The target was a CO dehydrogenase flavoprotein C-terminal domain-containing protein from Actinomycetes, possibly represented here by a single domain.

Target sequence: MRDRQSYQFALASAAVALDIVAGTIRGARVAVGGVATVPWRLPAVERELQGRPIDAGLFRRAGELSVAGAQPLRENGFKVELLQRTVERQLATVAAMP

Starting minibinder sequence: GPPMPESDEEFEEHFEEALRKVIKRFRKLKGMDPEELEELNIDDIYNERFERPDGHSVRIGGIILNYEDEDEDEDEDEN

All structures and binding outcomes below came from prediction, and none was measured.

## Mutant 1

With binder Phe11 changed to Tyr and Ile60 to Phe, the target was predicted to be held far more weakly than by the starting design, the first template. The mutant could not be placed reliably on the target. Phe11, in the binder's first helix, had rested against target Ala17, Leu18, Asp19, Gly27, Ala28 and Arg29, while Ile60, in its second strand, also met Ala17. Enlarging both side chains may have crowded this shared patch, although either change could have been responsible.

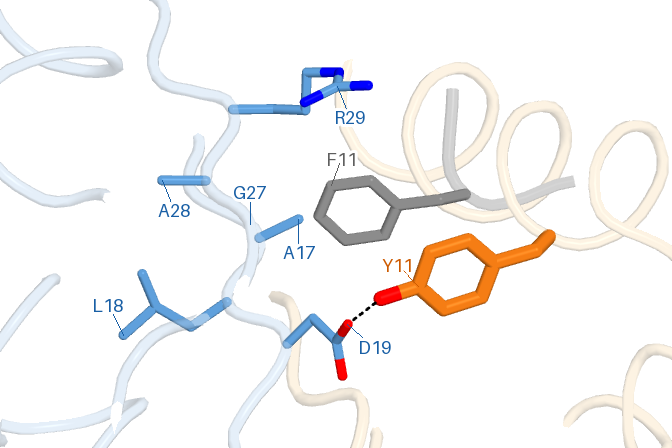
Binder Phe11 to Tyr near target Ala17, Asp19 and Arg29, with the old side chain in gray, the new one in orange and target residues in blue. These views use one predicted model apiece and draw its polar contacts as dashes; the discussion ignores those that don't recur across predictions.

## Mutant 2

When the binder took on Ile23 to Arg and Leu65 to Ile, its predicted engagement with the target was enhanced. In the first helix, Arg23 kept the contact with target Pro39, hydrogen-bonded to its backbone and reached Val38. In the second strand, Ile65 retained the backbone hydrogen bond to target Ala12 and contact with Thr86, but lost Arg89. Binder Phe26 also gained contacts with target Val35, Thr37 and Val38. A closer fit along this target loop may have helped, though neither change was isolated. Both entered the template.

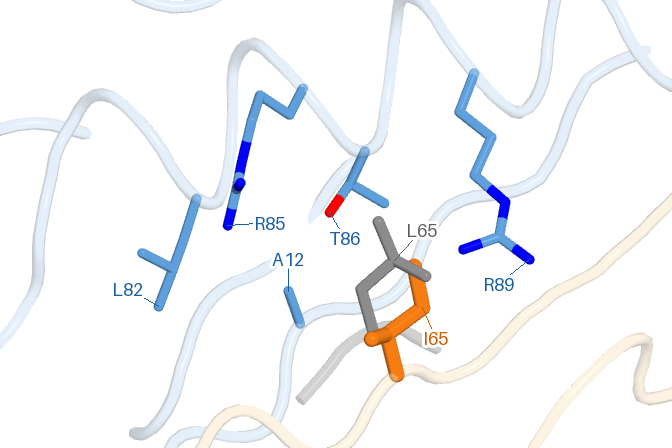
Binder Leu65 to Ile near target Ala12, Thr86 and Arg89.

## Mutant 3

For binder Phe26 to Met with Tyr67 to Lys, predicted binding suffered. The ring of Phe26, in the first helix, had spanned target Leu11, Gly34, Val35, Thr37 and Val38, whereas Met reached only Leu11. Just beyond the second strand, Lys67 kept the backbone hydrogen bond to target Ala10 but lost the tyrosine's contacts with Ala12 and Leu82 and its hydrogen bond to Thr86. The combined losses may have been too great, and the template was retained.

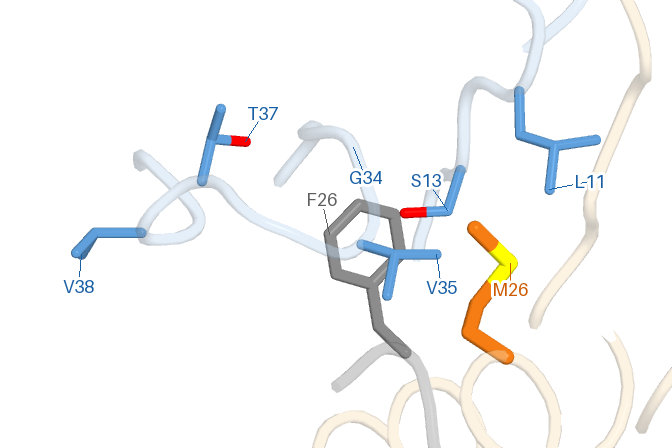
Binder Phe26 to Met near target Leu11, Gly34, Val35, Thr37 and Val38.

## Mutant 4

After binder Glu12 to Asp and Glu38 to Lys, the modelled hold on the target was about as tight as the template's. Glu12, in the first helix, had formed salt bridges with target Arg29 and Arg41, and the shorter Asp kept only the Arg29 bridge. Position 38, in the second helix, touched target Phe9 with either charge. The Arg41 bridge thus appeared dispensable here. Neither change was kept.

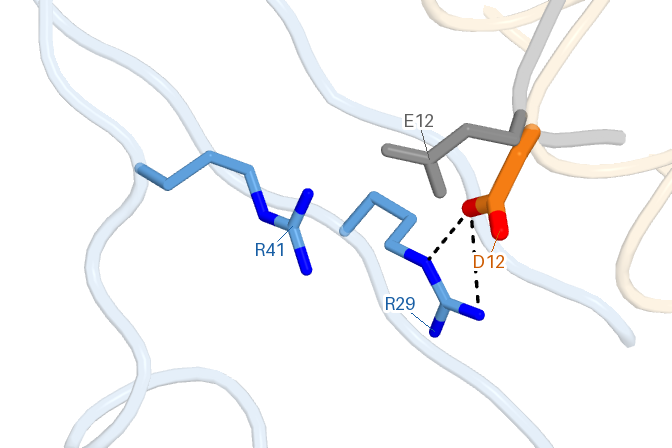
Binder Glu12 to Asp near target Arg29 and Arg41.

## Mutant 5

Following binder Phe11 to Asn and Arg59 to Gly, the complex showed greatly impaired predicted binding. The small, polar Asn11 only grazed target Asp19 and Arg29, leaving the ring's former site largely vacant. Gly59, in the second strand, retained backbone pairing with target Leu18 but lost the arginine's contacts with Ile20 and Met97 and its hydrogen bond to the Ala95 backbone. Lost nonpolar burial and a more flexible strand were both plausible causes, and the mutant was discarded.

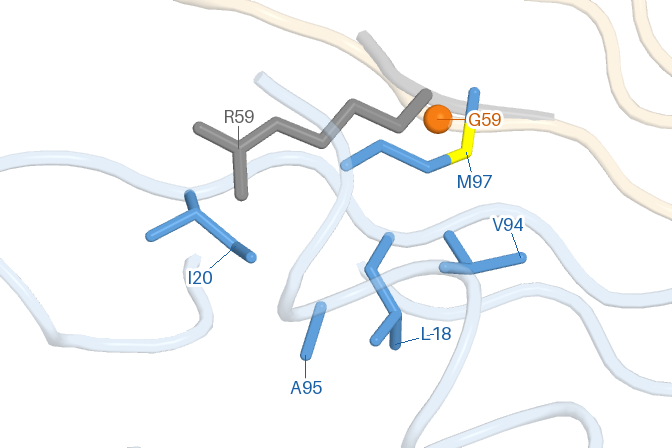
Binder Arg59 to Gly near target Leu18, Ile20, Ala95 and Met97.

## Mutant 6

With binder Glu35 changed to Asp and Ile64 to Ser, the target was predicted to be held much more weakly. Direct contacts explained little: position 35, in the second helix, had no lasting contact in either form, and position 64 only brushed the target around Ala12 and Ser13. Isoleucine favors strand conformations, so it may have steadied the binder's second strand in a way Ser could not. The template stood.

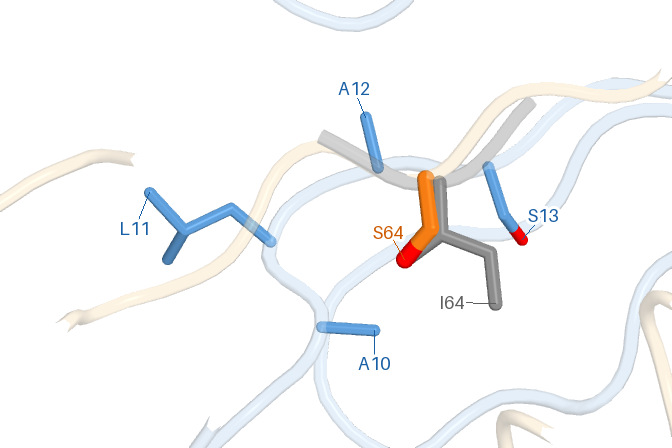
Binder Ile64 to Ser near target Ala10, Leu11, Ala12 and Ser13.

## Mutant 7

When the binder took on Leu19 to Ala and Ile65 to Leu, its predicted engagement was preserved. Leu19, in the first helix, had lain against target Ala31 and Pro39. Ala19 met target Trp40 instead, and binder Arg23 also moved to Trp40, giving up Val38 and Pro39. Leu65 made the same contacts as Ile, with target Ala12 and Thr86. This part of the helix apparently had more than one workable arrangement. Neither change was adopted.

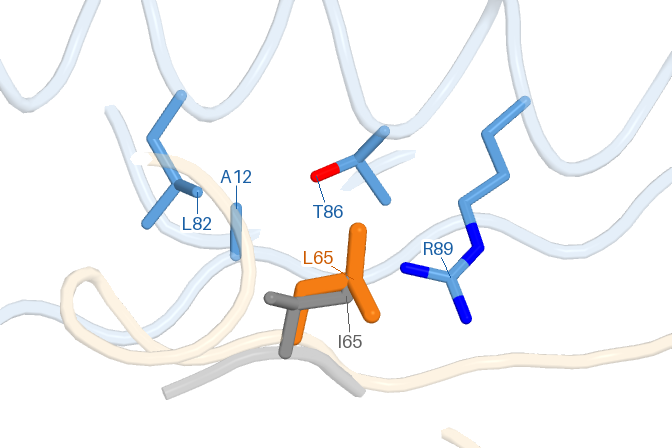
Binder Ile65 to Leu near target Ala12, Leu82, Thr86 and Arg89.

## Mutant 8

For binder Gly61 to Arg with Tyr67 to Lys, predicted binding improved. Gly61, in the second strand, had bonded to target Val16 and Gln90 through its backbone alone. Arg61 kept the Val16 pairing, hydrogen-bonded to Gln90 and lay against Thr93, its long, polar-tipped side chain suiting this face of the target helix. Lys67 kept target Ala10 and Leu82 but lost Ala12 and Thr86. Since Lys67 had also appeared in the weaker mutant 3, Arg61 was the likelier contributor, though it was not tested alone. Both changes joined the template.

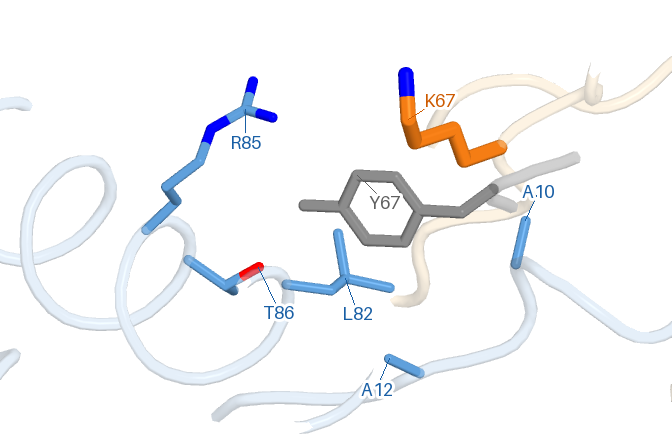
Binder Tyr67 to Lys near target Ala10, Ala12, Leu82 and Thr86.

## Mutant 9

After binder Phe11 to Asp and Asp75 to Glu, the modelled hold was looser than the new template's. Asp11 lost the ring's packing across the target sheet and placed a negative charge near target Asp19. Position 75, in the binder's acidic tail, made no stable contact before or after. The loss therefore probably arose at position 11, from poorer burial and charge repulsion, and the mutant was set aside.

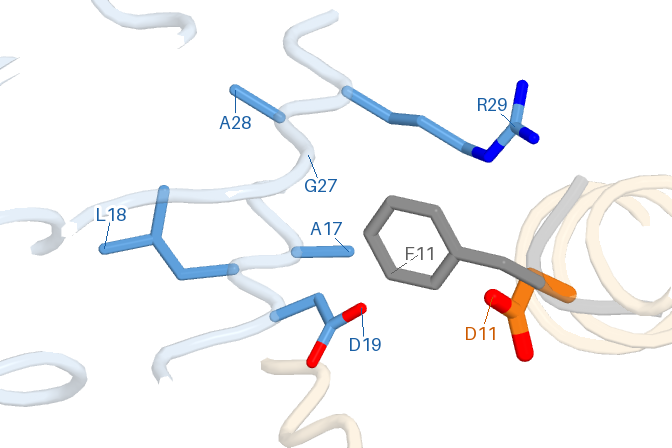
Binder Phe11 to Asp near target Ala17, Asp19, Gly27 and Arg29.

## Mutant 10

Following binder Phe15 to Gln and Lys67 to Val, the complex showed severely impaired predicted binding. Phe15, a helical turn from Phe11, had covered target Ala15, Val16, Ala17, Arg29, Val30 and Arg41, of which Gln reached only Ala17 and Arg29. Val67 preserved the lysine's contacts with target Ala10 and Leu82. The likelier cause was loss of the ring, whose broad nonpolar face suited this alanine-rich surface. The template was unchanged.

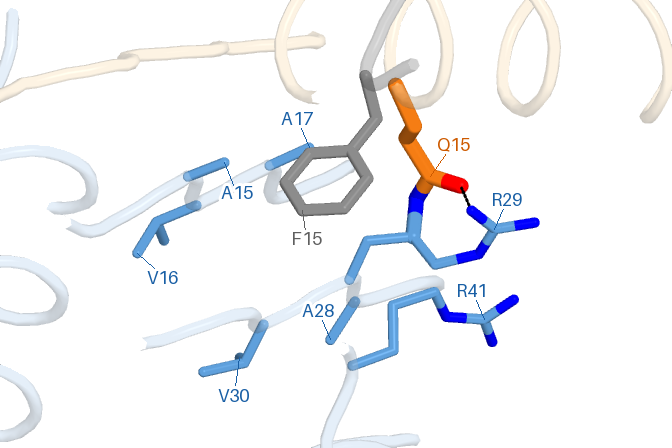
Binder Phe15 to Gln near target Ala15, Val16, Ala17, Arg29 and Arg41.

## Mutant 11

With binder Glu35 changed to Tyr and Glu38 to Lys, the target was predicted to be held about equally tightly. Neither second-helix glutamate had a persistent target contact in this template. Tyr35 made none either, while Lys38 reached target Phe9. That peripheral contact apparently added little, and the changes were not retained.

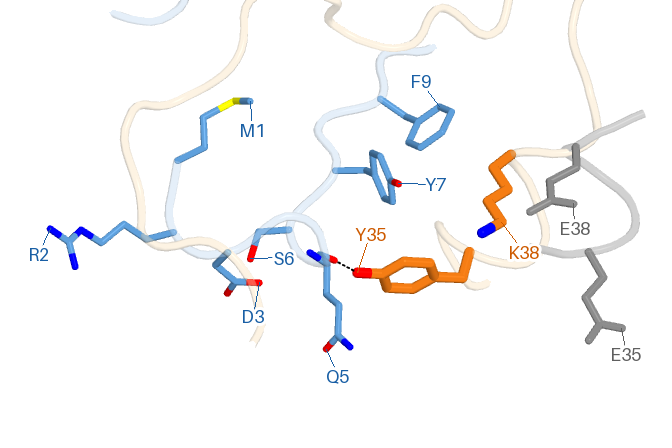
Binder Glu38 to Lys and Glu35 to Tyr, with target residues including Tyr7 and Phe9.

## Mutant 12

When the binder took on Glu35 to Val and His56 to Asn, its predicted engagement was maintained. Position 35 again made no lasting contact. His56, at the start of the second strand, had hydrogen-bonded to target Asp19 and touched Val21 and Arg26, while the smaller Asn kept only Val21. The histidine's polar contact seemed inessential, perhaps because water could replace it. The template remained in place.

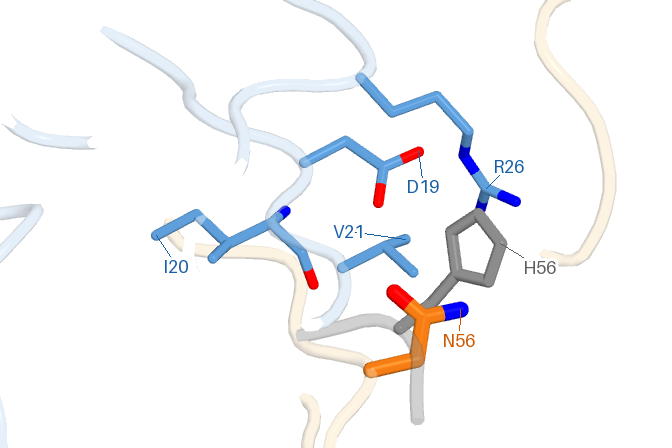
Binder His56 to Asn near target Asp19, Val21 and Arg26.

## Mutant 13

For binder Glu38 to Leu with Glu68 to Leu, predicted binding was essentially unaffected. Neither glutamate, in the second helix and the tail respectively, had engaged the target consistently, whereas both leucines lay against target Phe9. Although leucine suits an aromatic neighbor, extra nonpolar contact at this edge brought no evident benefit, and neither change was carried forward.

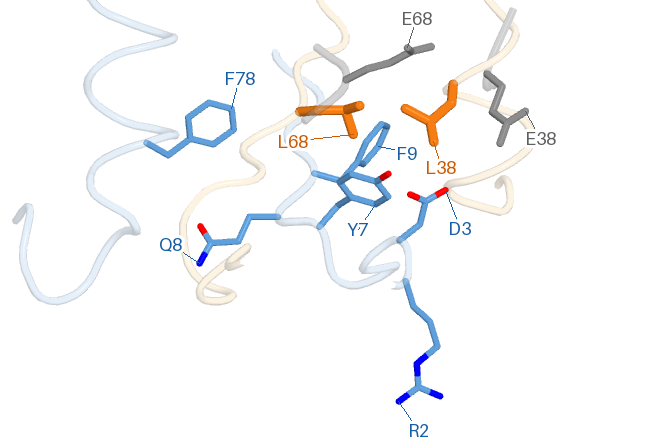
Binder Glu68 to Leu and Glu38 to Leu, with target residues including Tyr7, Phe9 and Phe78.

## Mutant 14

After binder Phe26 to Met and Arg59 to Gln, the modelled hold was about as tight as the template's. Met26 kept target Leu11 and exchanged Gly34 and Val35 for Ser13. Gln59 retained backbone pairing with target Leu18 and contact with Val94, but lost Ile20 and the hydrogen bonds to the Val94, Ala95 and Met97 backbones. A new backbone pairing between binder Gly55 and target Ala22 may have compensated. Neither original side chain appeared indispensable, but both stayed in the template.

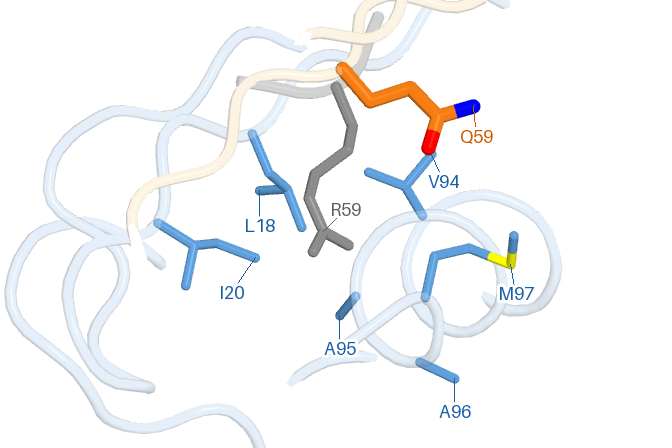
Binder Arg59 to Gln near target Leu18, Ile20, Val94, Ala95 and Met97.

## Mutant 15

Following binder Ile63 to Leu and Glu74 to Ser, the complex showed unchanged predicted binding. Leu63, in the second strand, kept the backbone hydrogen bond to target Ala14 and contact with Gln90, and added packing against Ala14. Position 74, in the tail, had no stable contact in either form. The site at position 63 seemed to accept either aliphatic shape, and the template was kept.

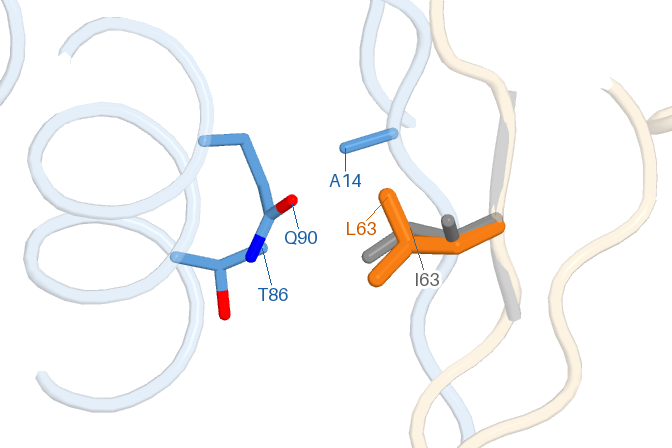
Binder Ile63 to Leu near target Ala14, Thr86 and Gln90.

## Mutant 16

With binder Glu12 changed to Gln and Ile60 to Thr, the target was predicted to be held far more weakly. Gln12 replaced the salt bridges to target Arg29 and Arg41 with a hydrogen bond and packing against Arg29. Thr60 still touched target Ala17 but brought a hydroxyl to a nonpolar patch. Binder Phe15 and Leu19 also lost contacts, suggesting that the first helix had shifted. The lost charge and the added polarity could not be separated, and both changes were dropped.

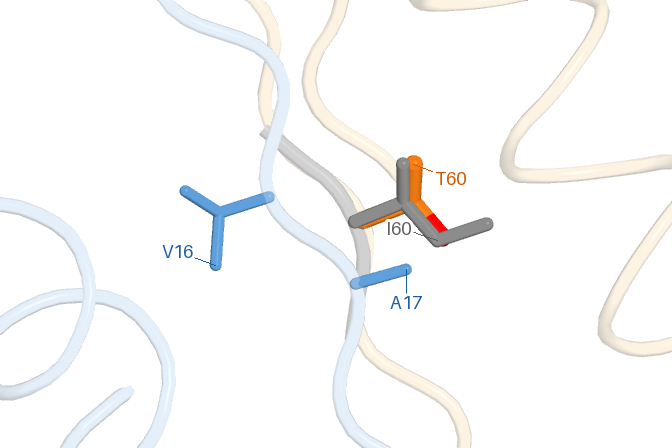
Binder Ile60 to Thr near target Val16 and Ala17.

## Mutant 17

When the binder took on Ile64 to Arg and Asp69 to Gly, its predicted engagement was sharply impaired. Ile64 had rested against target Ser13, whereas Arg met Ala10. In the tail, Asp69 had no regular contact and Gly only skimmed target Tyr7. Binder Lys67 lost its backbone hydrogen bond to target Ala10, and binder Phe26 left target Leu11. As in mutant 6, removing Ile64 may have unsettled this end of the strand. The mutant was not pursued.

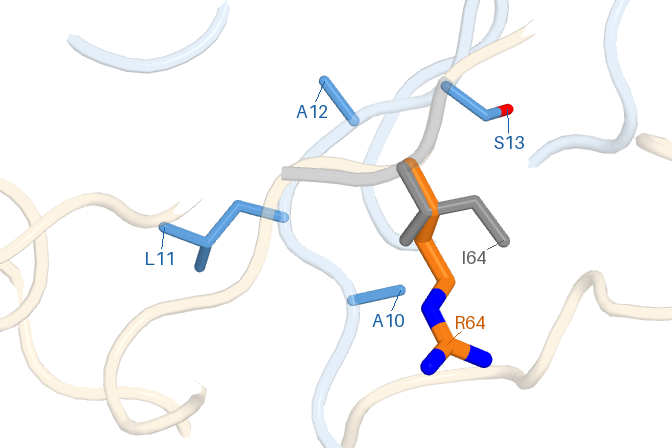
Binder Ile64 to Arg near target Ala10, Leu11, Ala12 and Ser13.

## Mutant 18

For binder Phe15 to Ile with Arg49 to Leu, predicted binding suffered greatly, and no dependable bound arrangement emerged. Arg49, in the first strand, had touched target Pro98 and hydrogen-bonded to its backbone, a bond that a leucine side chain cannot make. Ile15 was nonpolar but probably too short to cover the ring's site around target Ala15, Ala17 and Arg29. This agreed with mutant 10, although Leu49 may have contributed. The template was retained.

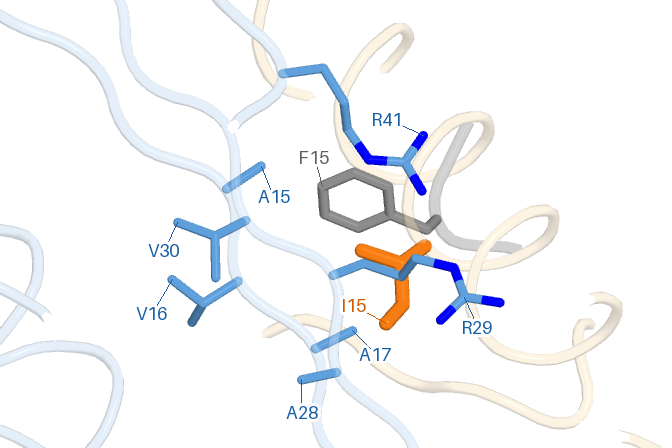
Binder Phe15 to Ile, laid onto the template's pose, near target Ala15, Ala17, Arg29 and Arg41.

## Mutant 19

After binder Arg61 to Gly and Ile64 to Pro, the modelled hold was much looser than the template's. Gly61 kept backbone hydrogen bonds to target Val16 and Gln90 but lost Thr93. Pro64 met target Thr86 and Gln90 instead of Ser13, and binder Ile65 lost its backbone pairing with target Ala12. Earlier templates had tolerated Gly61, so distortion of the strand by proline, which lacks an amide hydrogen, was probably the larger cause. Neither change was kept.

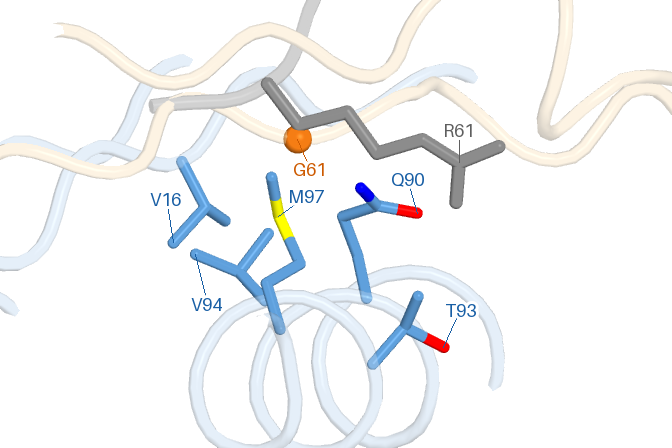
Binder Arg61 to Gly near target Val16, Gln90 and Thr93.

## The final design and the target's preferences

The best design was mutant 8, carrying Ile23 to Arg, Gly61 to Arg, Leu65 to Ile and Tyr67 to Lys. Its interface was modelled with confidence, and its predicted binding was far better than the starting design's.

Final sequence: GPPMPESDEEFEEHFEEALRKVRKRFRKLKGMDPEELEELNIDDIYNERFERPDGHSVRIRGIIINKEDEDEDEDEDEN

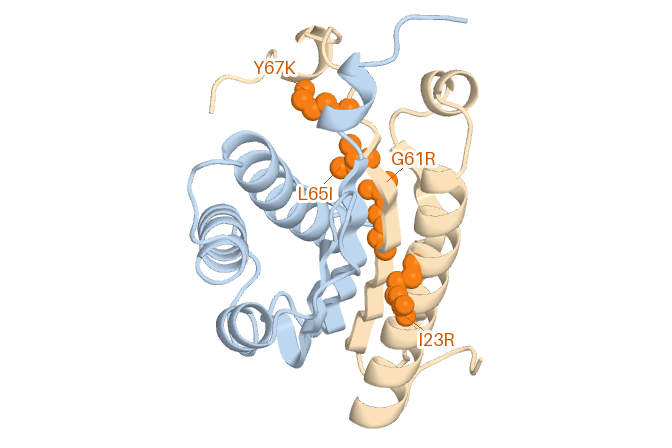
The final complex, with the target in pale blue, the binder in pale orange and side chains that differ from the start as orange spheres.

The predictions favored a binder that extended the target's sheet, pairing the backbone of binder residues 57 to 67 with target Ile20 through Ala10. Along this strand they favored isoleucine at binder positions 60 and 64, either Ile or Leu at 63 and 65, and Arg61 facing target Gln90 and Thr93. On the first helix they favored Phe11 and Phe15 over the target's alanine-rich sheet, an acid at 12 near target Arg29, and Arg23 beside the target's Pro39 loop. Binder positions 19, 26, 56 and 59 showed some latitude, while added contacts with target Phe9 brought no predicted gain.

Because changes came in pairs, individual assignments remained inferences. The predictions nevertheless argued against replacing binder Phe11 or Phe15, especially with an acid near target Asp19, against a bulky or polar residue at binder position 60, and against Ser, Arg or Pro at 64, where even a residue with little direct contact appeared to support the pairing strand.